Nanobody replacements against a STAS/SEC14 domain-containing protein

The surface this nanobody covers is a patchwork of loops, helices and a short stretch of strand, with greasy side chains lying among charged ones. It belongs to a STAS/SEC14 domain-containing protein from a Rhodospirillaceae bacterium. Every structure and every shift in binding described here comes from computation, and none has been checked by experiment.

Target sequence: MATTSFQIRIDLEVNCAFIRHIGQIGLAEVPESFDKILAHPKFRKGINILRDASEAVQPENYGYKFFQKDSPQRLAKYEQPFGNCKLAWVISNPREFAMVHQFTLARRLSEDTIERQPFKTIEAAKEWLNIPEDYEISYSE

Starting nanobody: QVQLVESGGGLVQAGGSLRLSCAASGFTVSGKDAAWYRQAPGKEREWVAAIFDDDDTTKYADSVKGRFTISRDNAKNTVYLQMNSLKPEDTAVYYCYVLDRDSYWGQGTQVTVSA

Modelled complex:
Amino acid sequence: MATTSFQIRIDLEVNCAFIRHIGQIGLAEVPESFDKILAHPKFRKGINILRDASEAVQPENYGYKFFQKDSPQRLAKYEQPFGNCKLAWVISNPREFAMVHQFTLARRLSEDTIERQPFKTIEAAKEWLNIPEDYEISYSE
Amino acid sequence: QVQLVESGGGLVQAGGSLRLSCAASGFTVSGKDAAWYRQAPGKEREWVAAIFDDDDTTKYADSVKGRFTISRDNAKNTVYLQMNSLKPEDTAVYYCYVLDRDSYWGQGTQVTVSA
């Protein structure tokens, strides 16, 4: 099954795995992006994650219901290999941003090793991840 | 062995209807999120519809809203896609997806809509 709805890049010099969602994002795209990061030869435990959904088209009314279904069992498959790290979500739509914020607050109460934070811009996410302001994210490998 | 098997595809005239079935074995679809995707030759995979674990929440891509209905029969361990008012642009291979702890995909069923 080929997918062209997301791209990934791992750059160990900034200790970050970058994901850019393109086009319509559905149920499968988030788990598949994590699977591809975990299988990537540059993957290292403790790597941070920048998930760029700023240009993604999400289904109407998909946001909060999708995030409200935070199942520790469903997400634990992906969290254990990552270890202690930060995950920045870039979401430009204000409604979707608020829903992700509620999700990240719920995850902090569950003692997860991944610290999650939503951002409205890539620049704010880079700052939070300690990525230099002049670093340019490239998905061409 | 876990398996999703799609069926119900075929050739249909524009304006017609088809019902796709996705039968699961080796795990239950009850209480899990499921979706349909499609891919036309030379095009990117497209999300079509989702049904969430509460059986009441469904979502649809704009291109199919009002024409397609996703549903689930837990007694038959099967997810359905009812496709009405079919258009030539609906021609694609349709894939069933179920999200449990793991992602499960079917092998796909061809739908061809003739003008």

Residues are numbered sequentially along each chain, not by an antibody scheme. Each round makes replacements in the working design, the best nanobody so far, and is judged against it.

1. Problem: What do D33Y in CDR1 and D100G in CDR3 do together? Solution: The variant ranks far lower, with no reliable pose. The nanobody's Asp33 rests against target Leu27 and forms a salt bridge with target Arg74, which its Asp100 only grazes. Tyrosine cannot keep that bridge and glycine may loosen CDR3, but their effects are not separated.

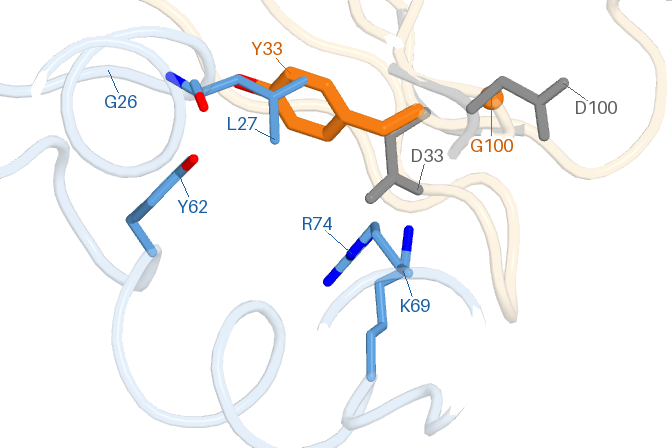
D33Y and D100G laid onto the earlier pose near target Leu27 and Arg74, with old side chains gray, new ones orange and target residues blue. Each close-up shows one of several predicted models, with close polar atoms joined by dashes; the text goes by what most predictions agree on, which may be fewer bonds.

2. Problem: How does R101L in CDR3 fare? Solution: It ranks about level, so the working design stays. Arginine only brushes target Gln73, Arg74, Lys77 and Tyr78. Leucine packs against Gln73 and makes a backbone hydrogen bond to Lys77, yet these new contacts bring no clear predicted benefit.

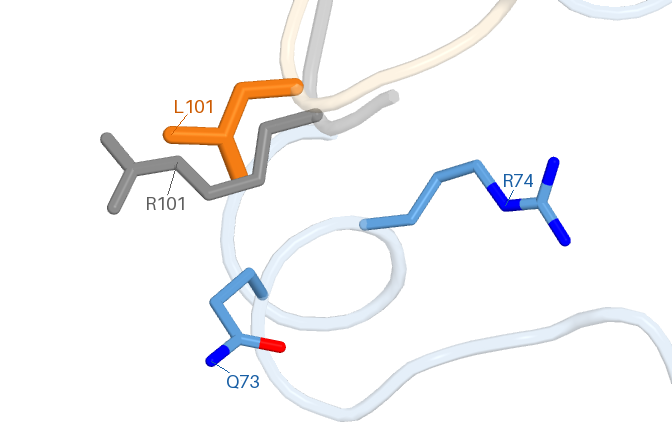
R101L beside target Gln73 and Arg74.

3. Problem: What follows from F52W in CDR2 with Y97M in CDR3? Solution: A much weaker binder is expected, and no convincing pose emerges. The nanobody's Phe52 lies against target Tyr62, and its Tyr97 covers target Leu27 and Ala28. Tryptophan may be too large, or methionine a poor stand-in for a flat ring.

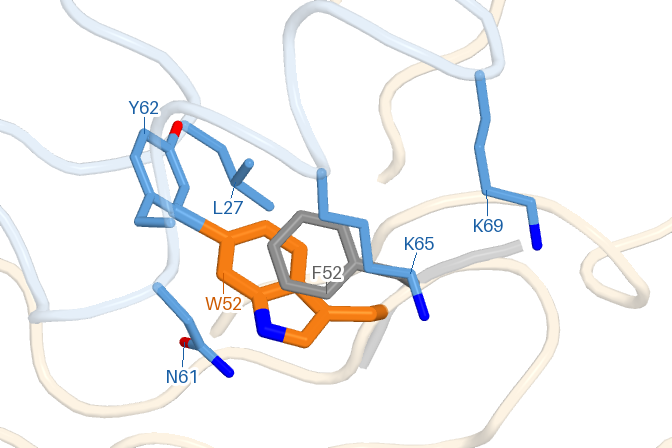
F52W near target Tyr62, Lys65 and Lys69.

4. Problem: What is the effect of A50T in CDR2? Solution: This variant ranks higher and becomes the working design. Alanine makes no lasting contact, whereas threonine reaches target Tyr62, probably filling spare room beside the ring. The nanobody's Thr57 also gains a hydrogen bond to target Lys65, and its Lys59 moves a hydrogen bond from the backbone of target Asn61 to that of Glu60.

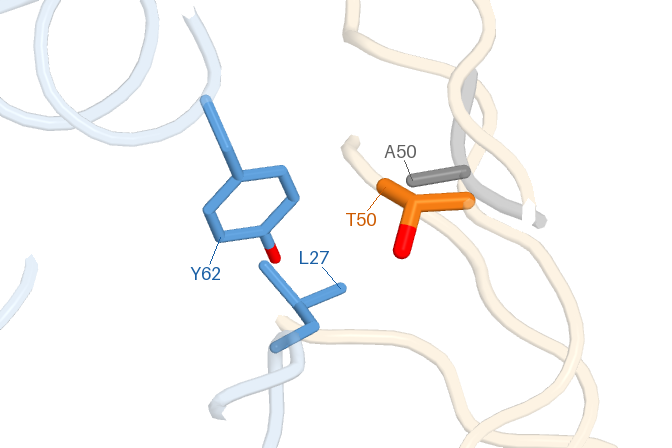
A50T beside target Leu27 and Tyr62.

5. Problem: How does the CDR3 pair Y97K and S103D compare? Solution: It ranks far lower and has no dependable pose. Lysine puts a charge where the nanobody's Tyr97 covers nonpolar target Leu27 and Ala28, while aspartate replaces a serine that hydrogen bonds to target Tyr78. Either could be responsible.

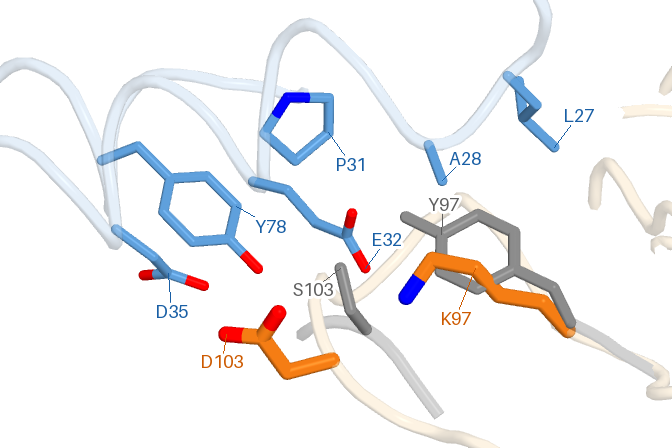
Y97K and S103D laid onto the earlier pose near target Leu27, Ala28 and Tyr78.

6. Problem: What happens with D33N in CDR1? Solution: The nanobody is expected to be a far weaker binder, and it cannot be placed with confidence. Asparagine keeps roughly the shape that fits against target Leu27 but lacks the charge for a salt bridge to target Arg74. As this is the only replacement, the negative charge appears to matter.

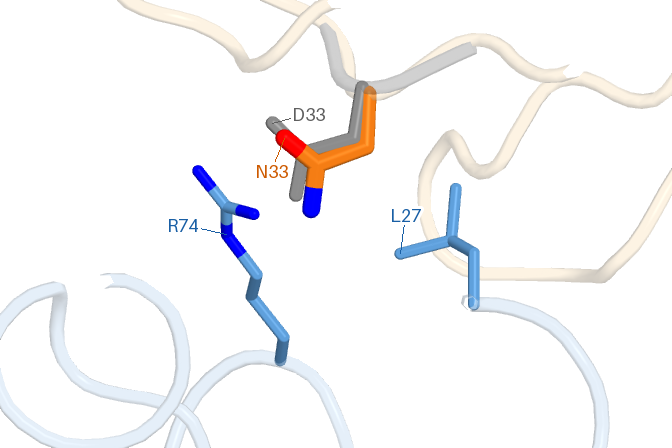
D33N laid onto the earlier pose near target Leu27 and Arg74.

7. Problem: Where do D33F in CDR1 and Y97R in CDR3 leave the design? Solution: It ranks far lower, without a trustworthy pose. Phenylalanine cannot pair with target Arg74 as aspartate does, and arginine brings a charge to the patch of target Leu27 and Ala28. Given round 6, losing the aspartate could be enough, so the cost of the arginine is unknown.

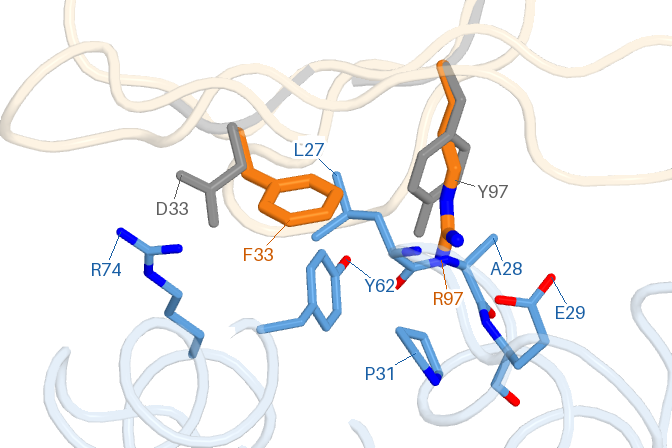
D33F and Y97R laid onto the earlier pose near target Leu27, Ala28 and Arg74.

8. Problem: What comes of D53S and K59A, both in CDR2? Solution: The variant is expected to be a stronger binder, and both replacements enter the working design. Ser53 gives up the aspartate's salt bridges to target Lys69 and Arg74, while the nanobody's Asp33 now pairs with Lys69. Ala59 still touches target Tyr62 but loses the lysine's contacts with target Pro59 and the Glu60 backbone.

Elsewhere, the nanobody's Thr57 trades its hydrogen bond to target Lys65 for packing on target Asn61, and its Asp62 gains a backbone hydrogen bond to target Gln24. In CDR3, packing on target Lys77 and a backbone hydrogen bond to target Tyr78 disappear. Smaller side chains may let the interface settle better, though neither replacement can be credited alone.

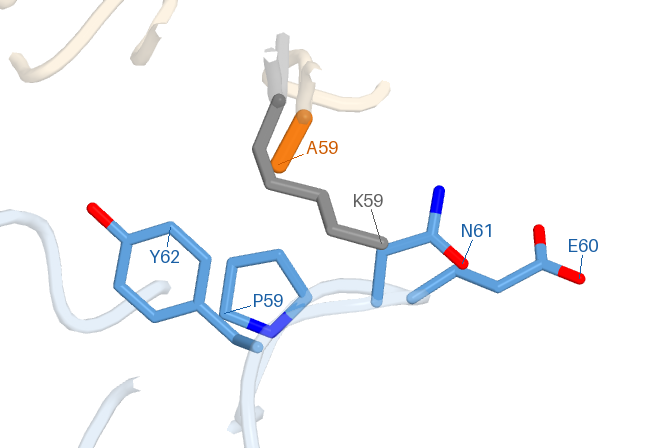
K59A beside target Pro59, Glu60, Asn61 and Tyr62.

9. Problem: How do D33F in CDR1 and S53D in CDR2 perform? Solution: Together they rank far lower, and no credible pose is found. Phenylalanine removes the charge that pairs with target Lys69. Restoring aspartate at position 53, where serine has no stable contact, does not make up for it, suggesting that the placement of the acid matters.

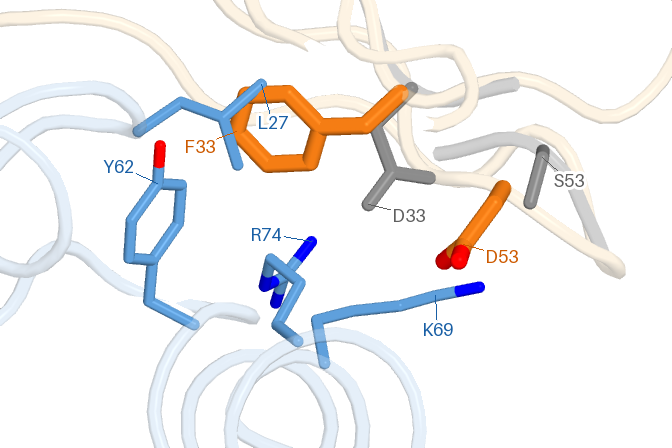
D33F and S53D laid onto the earlier pose near target Leu27, Lys69 and Arg74.

10. Problem: What results from D54S in CDR2 with D100E in CDR3? Solution: A much weaker binder is predicted. Serine loses the salt bridge to target Lys65, while glutamate skims target Arg74 just as aspartate does. The nanobody's Thr50 and Ala59 also come away from target Tyr62, and its Thr57 from target Asn61. The lost bridge is the likelier cause, perhaps because it steadies CDR2, but it is not tested alone.

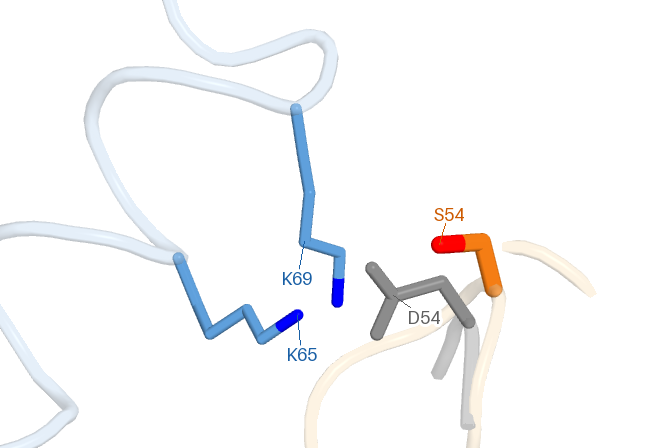
D54S near target Lys65 and Lys69.

11. Problem: How does T50N in CDR2 compare? Solution: The ranking is essentially unchanged, and threonine stays. Asparagine leans on target Leu27 in place of Tyr62, and the nanobody's Asp54 gains a salt bridge to target Lys69. Its Thr57 and Asp62 lose their contacts with target Asn61 and Gln24, respectively, so gains and losses seem to cancel.

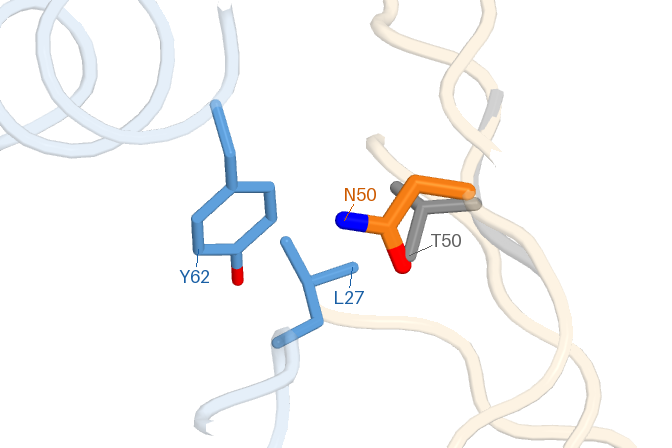
T50N beside target Leu27 and Tyr62.

12. Problem: What do F52S in CDR2 and L99P in CDR3 bring? Solution: The pair ranks far lower, leaving the pose uncertain. The nanobody's Phe52 spans target Tyr62, Lys65 and Lys69, and its Leu99 rests on target Leu27. Serine offers far less surface than a ring, and proline constrains the backbone, so either could undo the fit.

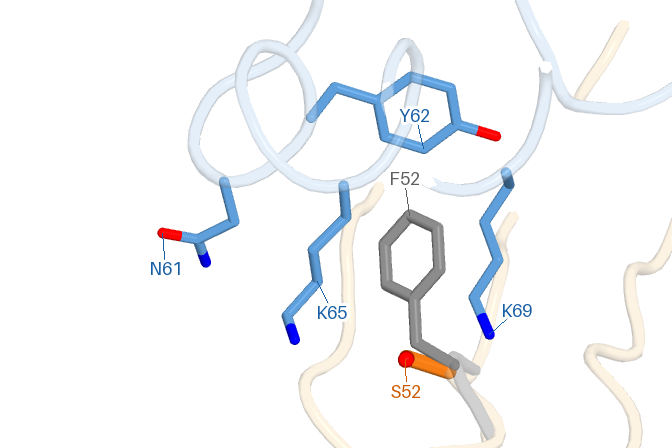
F52S laid onto the earlier pose near target Tyr62, Lys65 and Lys69.

13. Problem: What does T50E do in CDR2? Solution: It is expected to bind about as well and is not adopted. The longer glutamate touches both target Leu27 and Tyr62 and hydrogen bonds to the tyrosine. Possibly offsetting this, the nanobody loses backbone hydrogen bonds to target Thr4 and Gln24 and packing against target Asn61.

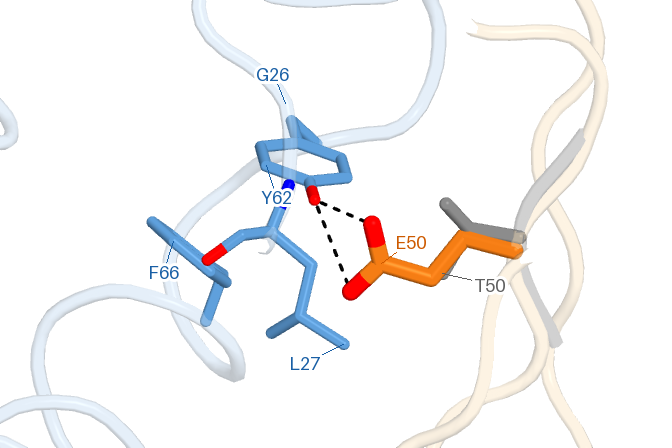
T50E beside target Leu27 and Tyr62.

14. Problem: How does D33E in CDR1 turn out? Solution: It ranks far lower, with no settled pose. Glutamate keeps the charge but is one carbon longer than the aspartate that fits against target Leu27 and pairs with target Lys69. Together with round 6, this suggests that the site needs both a negative charge and a short reach.

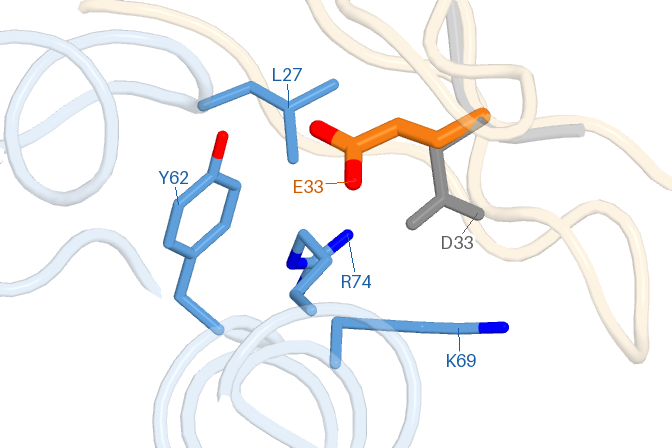
D33E laid onto the earlier pose near target Leu27, Lys69 and Arg74.

15. Problem: What is the outcome of T50D in CDR2 with Y97F in CDR3? Solution: The variant is expected to be a weaker binder. Asp50 touches target Leu27 as well as Tyr62, Phe97 keeps the packing on target Leu27 and Ala28, and the nanobody's Ala59 gains target Pro59. These contacts do not explain the decline. Burying a short acid or removing the tyrosine hydroxyl might carry a cost.

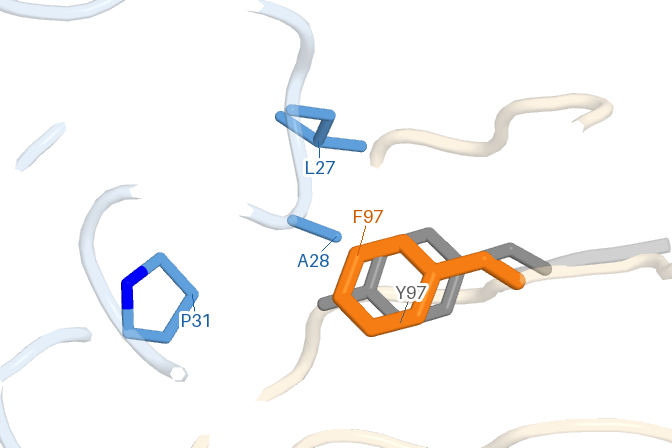
Y97F beside target Leu27, Ala28 and Pro31.

16. Problem: How do T50Y in CDR2 and L99F in CDR3 fare? Solution: They rank far lower and yield no reliable pose. The nanobody's Thr50 already touches target Tyr62, and its Leu99 touches target Leu27. Aromatic rings may overcrowd one or both sites, although the pair cannot show which.

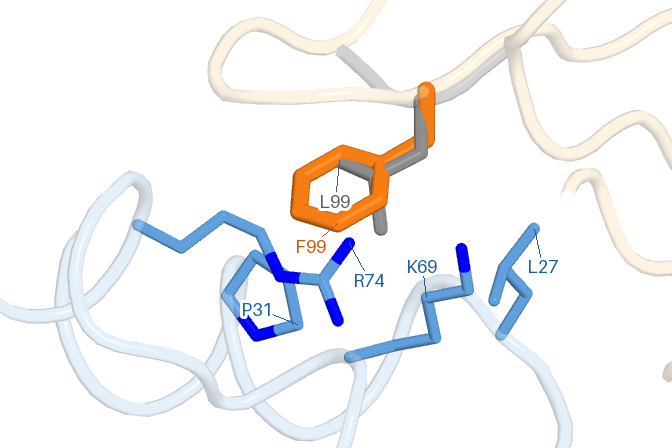
L99F laid onto the earlier pose near target Leu27 and Pro31.

17. Problem: What follows from D55F in CDR2? Solution: The variant ranks lower. Aspartate forms a salt bridge with target Lys65, which phenylalanine hardly reaches. The nanobody's Asp54 gains packing on target Lys69, but its Trp47 loses its hold on target Thr4 and its Asp62 the hydrogen bond to target Gln24. An acid seems to suit this lysine-bearing helix better than a ring.

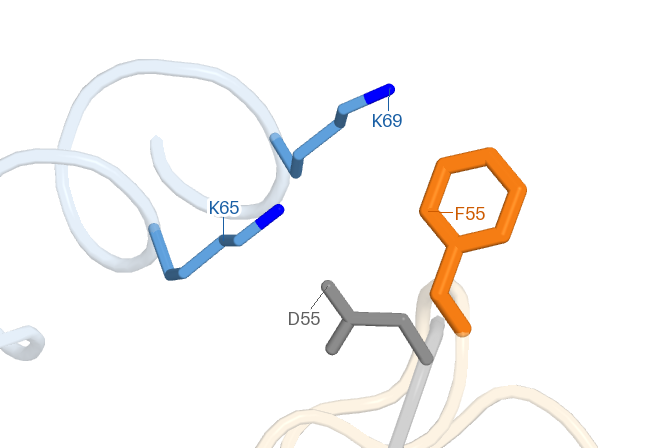
D55F near target Lys65 and Lys69.

18. Problem: What happens with D33G in CDR1 and L99T in CDR3? Solution: A far weaker binder is expected, with no convincing pose. Both original residues touch target Leu27. Glycine removes that packing along with the salt bridge to target Lys69, and threonine is shorter and more polar than leucine. Losing the aspartate may suffice, so the threonine's share is unclear.

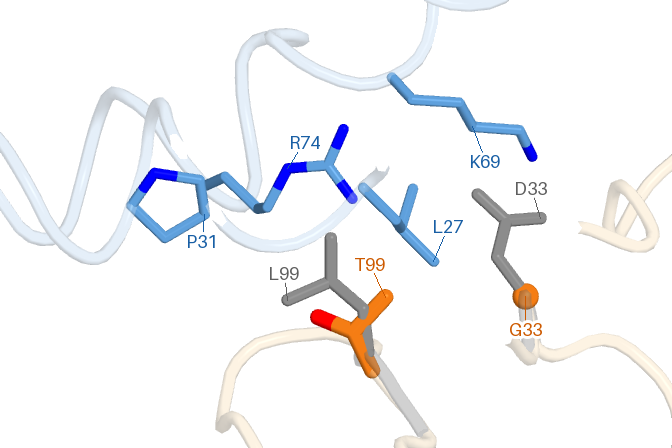
D33G and L99T laid onto the earlier pose near target Leu27, Lys69 and Arg74.

The best design overall is the one from round 8, carrying A50T, D53S and K59A. It ranks far higher than the starting nanobody, and its predicted interface is moderately confident.

Final nanobody: QVQLVESGGGLVQAGGSLRLSCAASGFTVSGKDAAWYRQAPGKEREWVATIFSDDDTTAYADSVKGRFTISRDNAKNTVYLQMNSLKPEDTAVYYCYVLDRDSYWGQGTQVTVSA

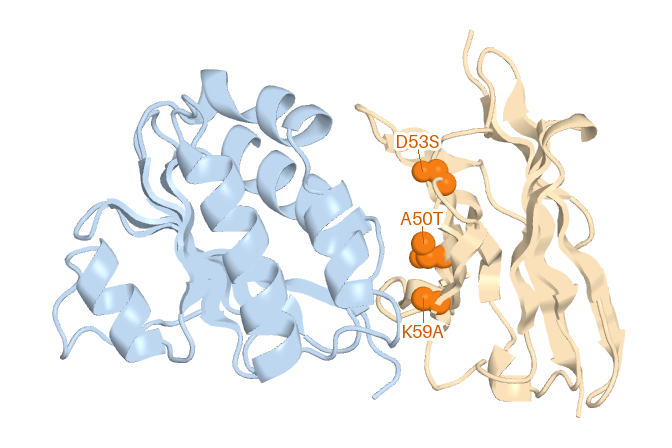
The whole final complex, with the target pale blue, the nanobody pale orange and the side chains that differ from the start as orange spheres.

What does this target want from a binder? The predictions favor close packing around its Leu27, Ala28 and Tyr62, with well-placed acids facing its lysines. On the nanobody, the clearest preference is for Asp33, which touches target Leu27 and pairs with target Lys69. Even asparagine and glutamate rank far lower there. Asp55, and probably Asp54, are worth keeping opposite target Lys65.

The nanobody's Phe52, Tyr97 and Leu99 supply aromatic and aliphatic packing. Every variant that alters them ranks lower, though always with another replacement present. Position 50 favors threonine over alanine and tolerates asparagine or glutamate, small residues at 53 and 59 are favored as a pair, and position 101 accepts arginine or leucine. The nanobody's framework also contributes in the model, although no round varies it: Tyr37 and Trp105 meet target Ala28, Arg45 pairs with target Glu32, and Trp47 lies against target Thr4, Gln24, Gly26 and Pro59.

Above all, the predictions argue against changing Asp33 or removing the acids that face target Lys65. More tentatively, they discourage a positive charge at nanobody position 97 and added bulk, such as larger rings, at 50, 52 or 99.